# An antibody Fv against archaeal ribosomal protein uL24

A lysine near the end of a short helix lay at the heart of this site on archaeal large ribosomal subunit protein uL24, approached by both chains of an antibody Fv. Nearby were a second helix bearing glutamates and the target's basic C-terminus. All structures and binding effects here were model predictions, and experiments might show otherwise.

Target: MVTSSQPRKQRKYRYNAPLHIKSKFMTANLSEDLKKKYSKRSARVIVGDVVKIMRGDHAGTEGKVREVDVKREHVTVEGVSVAKADGKEEARPIHPSNLMITKLNLEDEKRVASLERK

Starting design: VH: QVQLVQSGAEVKKPGSSVKVSCKASGYTSTRYLINWVRQAPGQGLEWMGWINMYSGYTYYNPKFKGRVTITADKSTSTAYMELSSLRSEDTAVYYCARERILRGMKYWGQGTTVTVSS VL: DIVMTQSPDSLAVSLGERATINCRSSQSDDDPFNSWGLEWYQQKPGQPPKLLIYKASKRHSGVPDRFSGSGSGTDFTLTISSLQAEDVAVYYCFHNDVSTGTFGGGTKVEIK

Predicted complex (target, then binder):
Amino acid sequence: MVTSSQPRKQRKYRYNAPLHIKSKFMTANLSEDLKKKYSKRSARVIVGDVVKIMRGDHAGTEGKVREVDVKREHVTVEGVSVAKADGKEEARPIHPSNLMITKLNLEDEKRVASLERK
Amino acid sequence: QVQLVQSGAEVKKPGSSVKVSCKASGYTSTRYLINWVRQAPGQGLEWMGWINMYSGYTYYNPKFKGRVTITADKSTSTAYMELSSLRSEDTAVYYCARERILRGMKYWGQGTTVTVSS
Amino acid sequence: DIVMTQSPDSLAVSLGERATINCRSSQSDDDPFNSWGLEWYQQKPGQPPKLLIYKASKRHSGVPDRFSGSGSGTDFTLTISSLQAEDVAVYYCFHNDVSTGTFGGGTKVEIK
């Protein structure tokens, strides 16, 4: 019958959202040192960030973010690949929820300002 | 205008402790770190630690081996630095400096001279 | 632990001439975070330090145009394009890391 939460509508909203809304789903937790310094728990992952993989086959591996795919909600990390059936290596797409940011890419002043919150 | 006013000069015996205060006045609308920096006579600058005035988190230069404690009273916008087990080589001018995160230490206190002698 | 090495220890420059101060980080060349936390400070006798440059190359407001910062990787430079009498001071680089900070040893600039 009628549900109070209506999970179908929640999934449709996220799926059809404009890119600026979808980019909010690209967040990863900050390392403990970063949380202490910036008083923030998480940040949107961008190219050039250094991340540690927290779960899965590559857990514990640290590397620089190479690509961010907001539509698919995946990133790729330097040195993180899977072997294909033909023996070739392919970059493994990783969801930001499996990442921890250990160093922030701070080249963009807008990102620096966002971390400071004025 | 932001000003940092430090407590007055102190003369201490070896083995004792000193607690230097740093009161911020003026504009305080954003999150800040208070850094503590010292300078022995004729020597360079030495970073001691910071406190995040919003969260209360601290980080210390391990050179001081737990002898330094940085605290804050947010209601008075005052930071404190306590250095224990004083030695003659702790004779220095001690500065506090307010940092906007990754924008540098713009505002400096006037300095507090601490002399450790028998 | 990061070590910041400044050179030279002292520098004598004629008025109106260029002064160049170098700072090297012990961190790896390929770490872009060296430049993002790289700051320059000026200190005159009996005064607290004064911020000149942050983020390796960004001039703090009110700092004269003759001061500029450059460099990347592990090697950074503070340049005073035309030295003025009021620029006589000790200059420090500072590496502002996530957790810690480290000052260079300082460079004393004098009029020749």

Binder residues carry H: or L: for the heavy or light chain, numbered sequentially along each. Target residues, such as that lysine, K37, have no prefix. Each variant was built on the best design so far, called the working design, and compared with it.

## CDR-H3 and the acidic helix

The first variant combined H:R100L and H:R103S. Both arginines had formed salt bridges with E116, and H:R103 also paired with E109. With these mutations included, the binder was predicted to track the working design closely, and they were not kept. The leucine only grazed E116, and the serine had no lasting contact. The bridges may have contributed little, as is common when charges must shed water to pair.

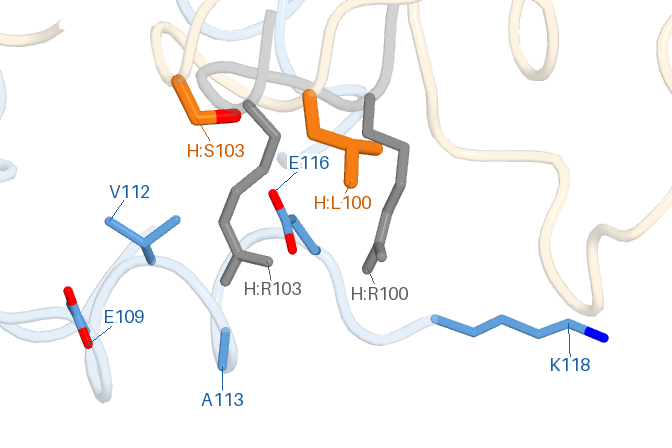
H:R100L and H:R103S near E109 and E116, with old side chains in gray, new ones in orange and target residues in blue. Dashes in these pictures mark polar contacts in a single prediction; the discussion ignores those that don't recur across predictions.

## Along the K37 helix

H:Y57D and L:S99T changed a CDR-H2 tyrosine lying against K36 and a CDR-L3 serine hydrogen-bonded to D33. The predicted effect on binding was favorable, and this became the working design. The aspartate still met K36, the threonine rested against D33 without the hydrogen bond, and H:R31 gained a bond to the Y38 backbone. An acid plausibly suited the lysine-rich surface, although no salt bridge appeared and neither mutation was tested alone.

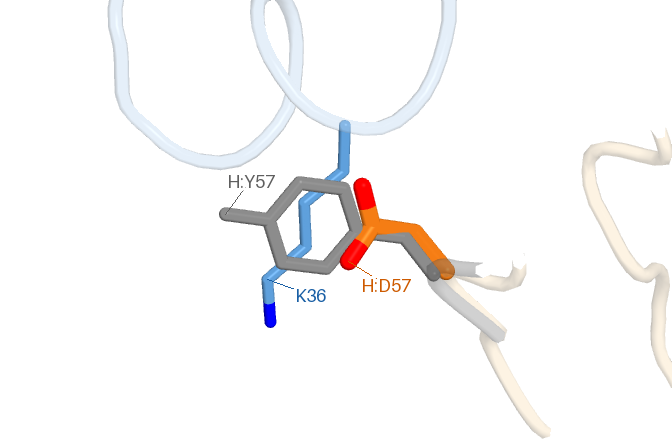
H:Y57D beside K36.

H:L102F enlarged a CDR-H3 leucine that touched Y38 and L106. The binder carrying it matched the working design in predicted binding, so leucine stayed. Phenylalanine met the same residues, while H:Y59 picked up a hydrogen bond to D33. This hydrophobic patch apparently accepted either shape without rewarding extra bulk.

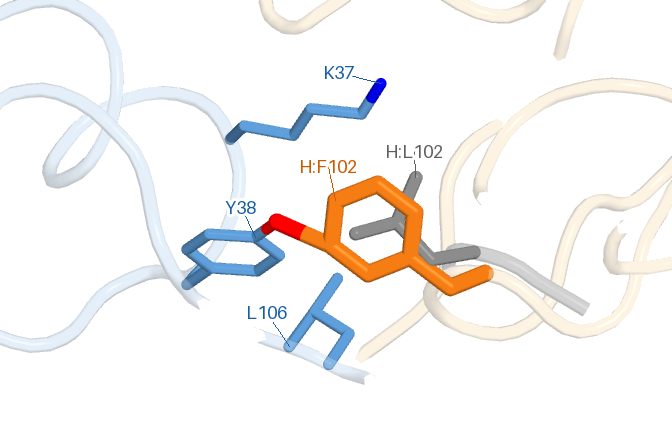
H:L102F with K37, Y38 and L106.

H:L33Y replaced a CDR-H1 leucine that rested on K37. It improved predicted binding and was carried forward. Tyrosine preserved the contact and added a hydrogen bond to the K37 backbone, probably because it combined a ring for the lysine's aliphatic stem with a polar tip.

The surroundings shifted too. H:T28 bonded through its backbone to K118, H:T30 met E116, and H:R31 formed a backbone-to-backbone bond with E116. Hydrogen bonds were lost from H:R31 to the S39 backbone, L:K55 to the L106 backbone and L:N96 to K37. Part of the gain may thus have come from CDR-H1 settling against the target's C-terminus.

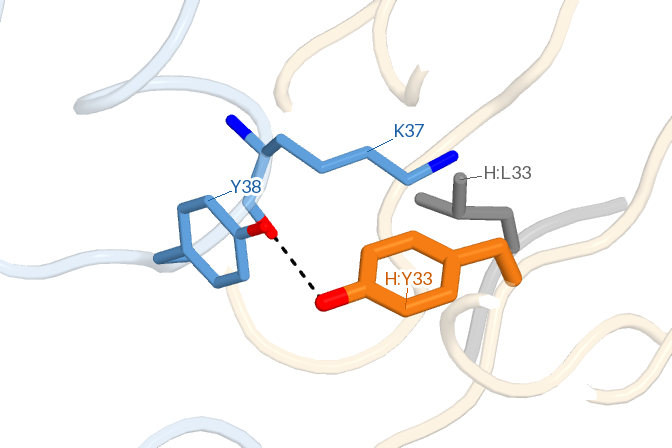
H:L33Y beside K37 and Y38.

H:D57V altered the aspartate lying against K36. The variant was predicted to be far less able to bind and was dropped. No reliable bound arrangement emerged, so contacts could not explain the loss. Since both tyrosine and aspartate had served here, charge was not essential; valine's β-branching or lack of a polar group may have been at fault.

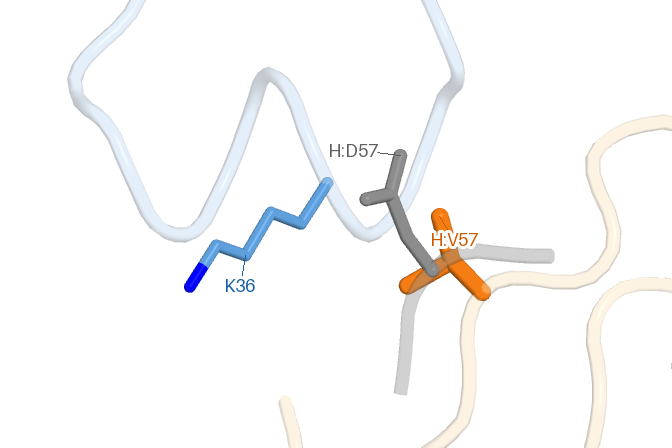
H:D57V and the target's K36.

## The C-terminus and the helix flanks

H:R31S shortened an arginine that lay along E116, R117 and K118 and hydrogen-bonded to the backbones of Y38, E116 and R117, while sitting near the like charge of K40. It rendered the binder less sticky in the model and was not kept. Serine merely brushed E116 and K118. H:Y54 now touched K118, but the contacts of H:T28 and H:T30 vanished. The arginine's reach across two target segments evidently outweighed any repulsion from K40.

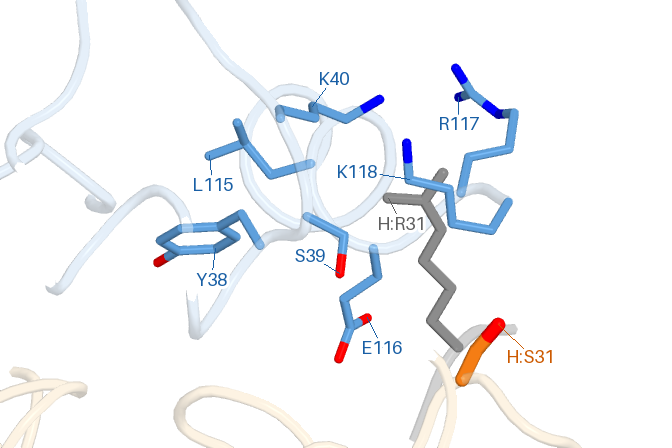
H:R31S amid Y38, K40, E116, R117 and K118.

H:T28S and L:T99L replaced one threonine whose backbone bonded to K118 and another that touched D33. With both included, the binder was expected to outbind the working design, and it took over that role. Serine kept the backbone bond, while leucine extended from D33 to L34. The added hydrophobic contact was the likelier cause, though the pairing left this unproven.

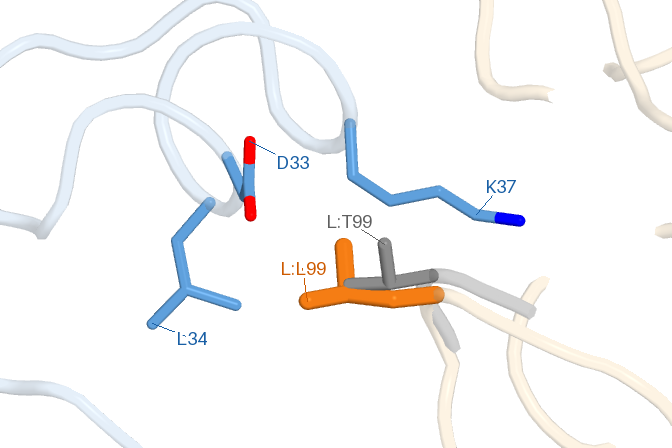
L:T99L with D33, L34 and K37.

H:Y33N and L:P32L changed the tyrosine that covered K37 and bonded to its backbone, along with a CDR-L1 proline that made no regular contact. The computed effect on binding was strongly unfavorable, and both were discarded. Asparagine touched K37 without the hydrogen bond, and leucine barely reached K64. L:F33 moved from L106 toward V50 and L104, and H:R31 lost its bond to Y38. A side chain too short at H:33, a loop loosened by losing proline, or both could have been responsible.

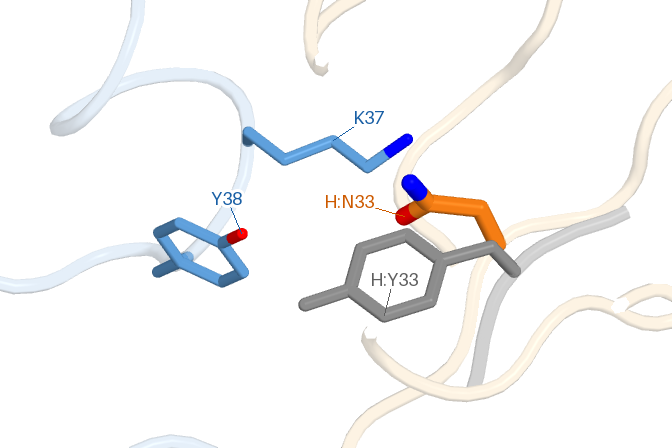
H:Y33N beside K37 and Y38.

H:R31S and L:L99T together replaced the arginine spanning Y38 and the C-terminus and the leucine covering D33 and L34. This binder fell far below the working design in predicted binding and was set aside. Serine held only backbone-directed bonds to E116, threonine touched only D33, and H:Y54 again met K118. The drop exceeded that seen earlier for H:R31S alone, suggesting that the L34 contact also mattered, although the backgrounds differed.

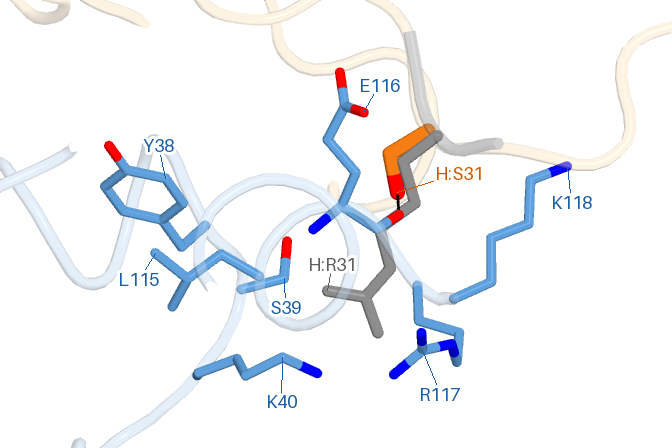
H:R31S near Y38, E116, R117 and K118.

H:R31S was next paired with L:W36Q, replacing that same arginine and a CDR-L1 tryptophan lying across N105, L106 and E107. The pair weakened predicted binding and was not adopted. Serine again bonded only to E116, H:T30 lost its contact there, and H:Y54 touched K118. Glutamine stayed against L106 and E107 and hydrogen-bonded to N105 and the L106 backbone. Because H:R31S alone had caused a similar decline, glutamine may have been tolerated, but it did not make up the loss.

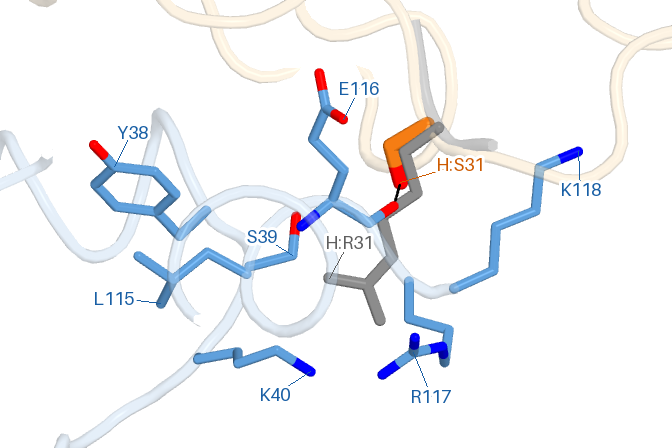
H:R31S with Y38, S39, K40 and the target's E116 to K118.

## Around K37, Y38 and D33

H:Y33F and H:I101V removed the hydroxyl from the tyrosine bonded to the K37 backbone and trimmed an isoleucine that touched Y38, V112 and E116. The variant was predicted to be much less able to bind and was dropped. Phenylalanine remained against K37 without the hydrogen bond. Valine kept the isoleucine's partners and its backbone bond to E116, while H:R31 no longer lay against R117, nor L:W36 against L106. The missing hydroxyl was a plausible cause, but looser packing by valine may have shared the blame.

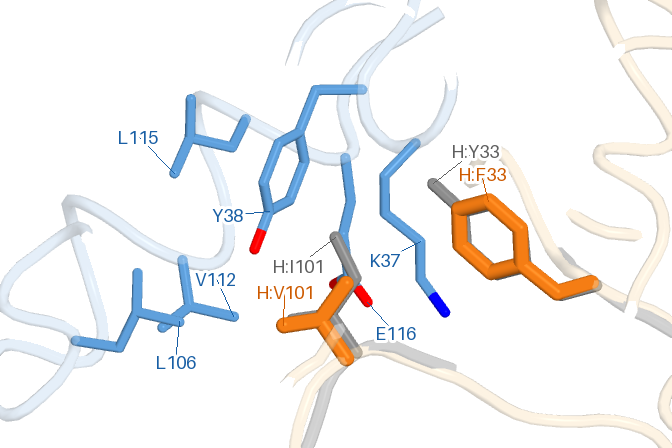
H:Y33F and H:I101V among K37, Y38, V112 and E116.

H:W50D replaced a CDR-H2 tryptophan lying against K36 and K37. It made the binder far less sticky in the model, so tryptophan stayed. The complex could not be placed with confidence, leaving no contacts to interpret. Despite its complementary charge, aspartate probably could not replace the broad ring supporting the lysine stems.

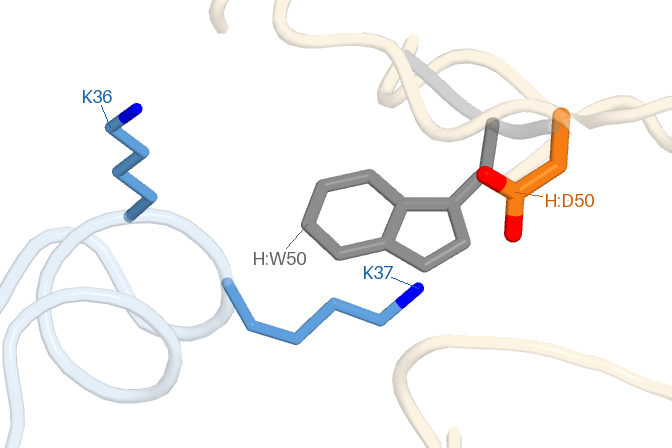
H:W50D and the target's K36 and K37.

H:Y59G removed a CDR-H2 ring that touched D33. With it included, predicted binding stayed close to that of the working design, which was retained. Glycine made no persistent contact, and H:R31 no longer sat near K40. The ring's contact with D33 seemed to be dispensable.

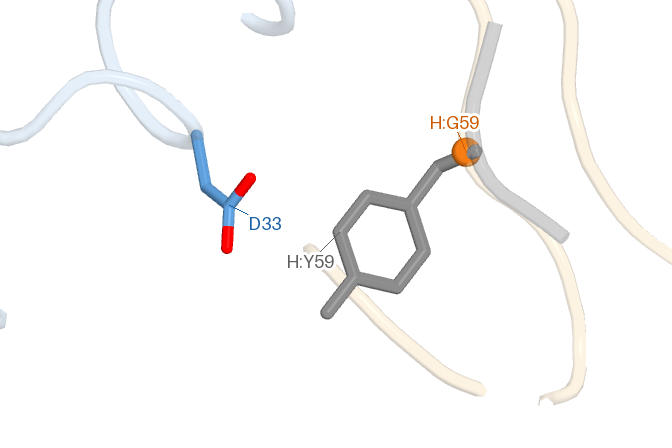
H:Y59G near D33.

H:I101V and L:L99T shortened the isoleucine against Y38, V112 and E116 and the leucine against D33 and L34. The predicted effect on binding was unfavorable, and neither was kept. Valine again preserved its partners, whereas threonine lost L34. That loss was the visible explanation, though valine could have contributed. The decline was milder than when H:I101V accompanied H:Y33F, hinting that the tyrosine hydroxyl had mattered there.

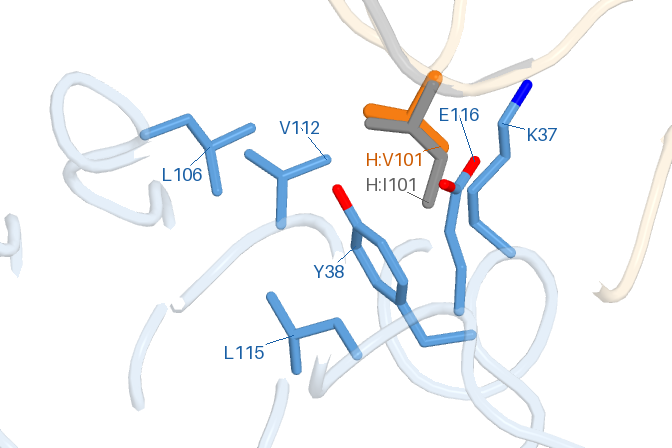
H:I101V with Y38, V112 and E116.

## The assembled interface

The best design carried H:T28S, H:L33Y, H:Y57D and L:S99L, the last reached by way of threonine. It was predicted to bind far better than the start, with moderate confidence in the modelled interface.

Final design: VH: QVQLVQSGAEVKKPGSSVKVSCKASGYSSTRYYINWVRQAPGQGLEWMGWINMYSGDTYYNPKFKGRVTITADKSTSTAYMELSSLRSEDTAVYYCARERILRGMKYWGQGTTVTVSS VL: DIVMTQSPDSLAVSLGERATINCRSSQSDDDPFNSWGLEWYQQKPGQPPKLLIYKASKRHSGVPDRFSGSGSGTDFTLTISSLQAEDVAVYYCFHNDVLTGTFGGGTKVEIK

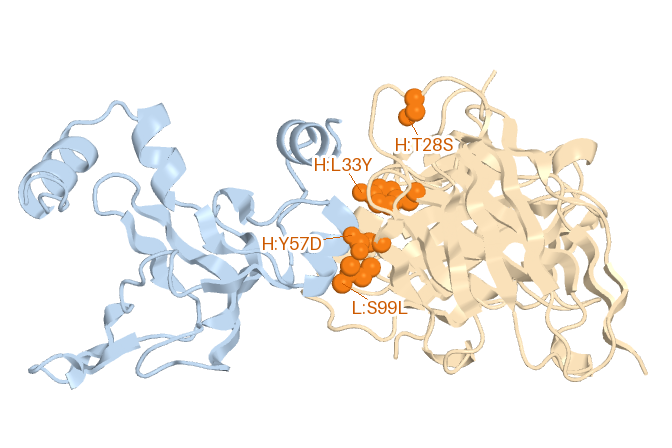
The final complex, with the target in pale blue, the binder in pale orange and side chains that differ from the start as orange spheres.

## What the target wants

The predictions favored aromatic cover for K36 and K37, with tryptophan at H:50 and, at H:33, a tyrosine able to bond to the K37 backbone. They also favored the long arginine at H:31, linking Y38 to the C-terminus. Leucine at L:99 reaching L34, aspartate at H:57 and isoleucine at H:101 were supported less directly, since each was judged in combination.

The arginines at H:100 and H:103, the ring at H:59 and the choice of leucine or phenylalanine at H:102 mattered little where tested. The predictions argued against aspartate at H:50, valine at H:57, serine at H:31 and, more tentatively, any H:33 side chain unable to reach and bond to the K37 backbone.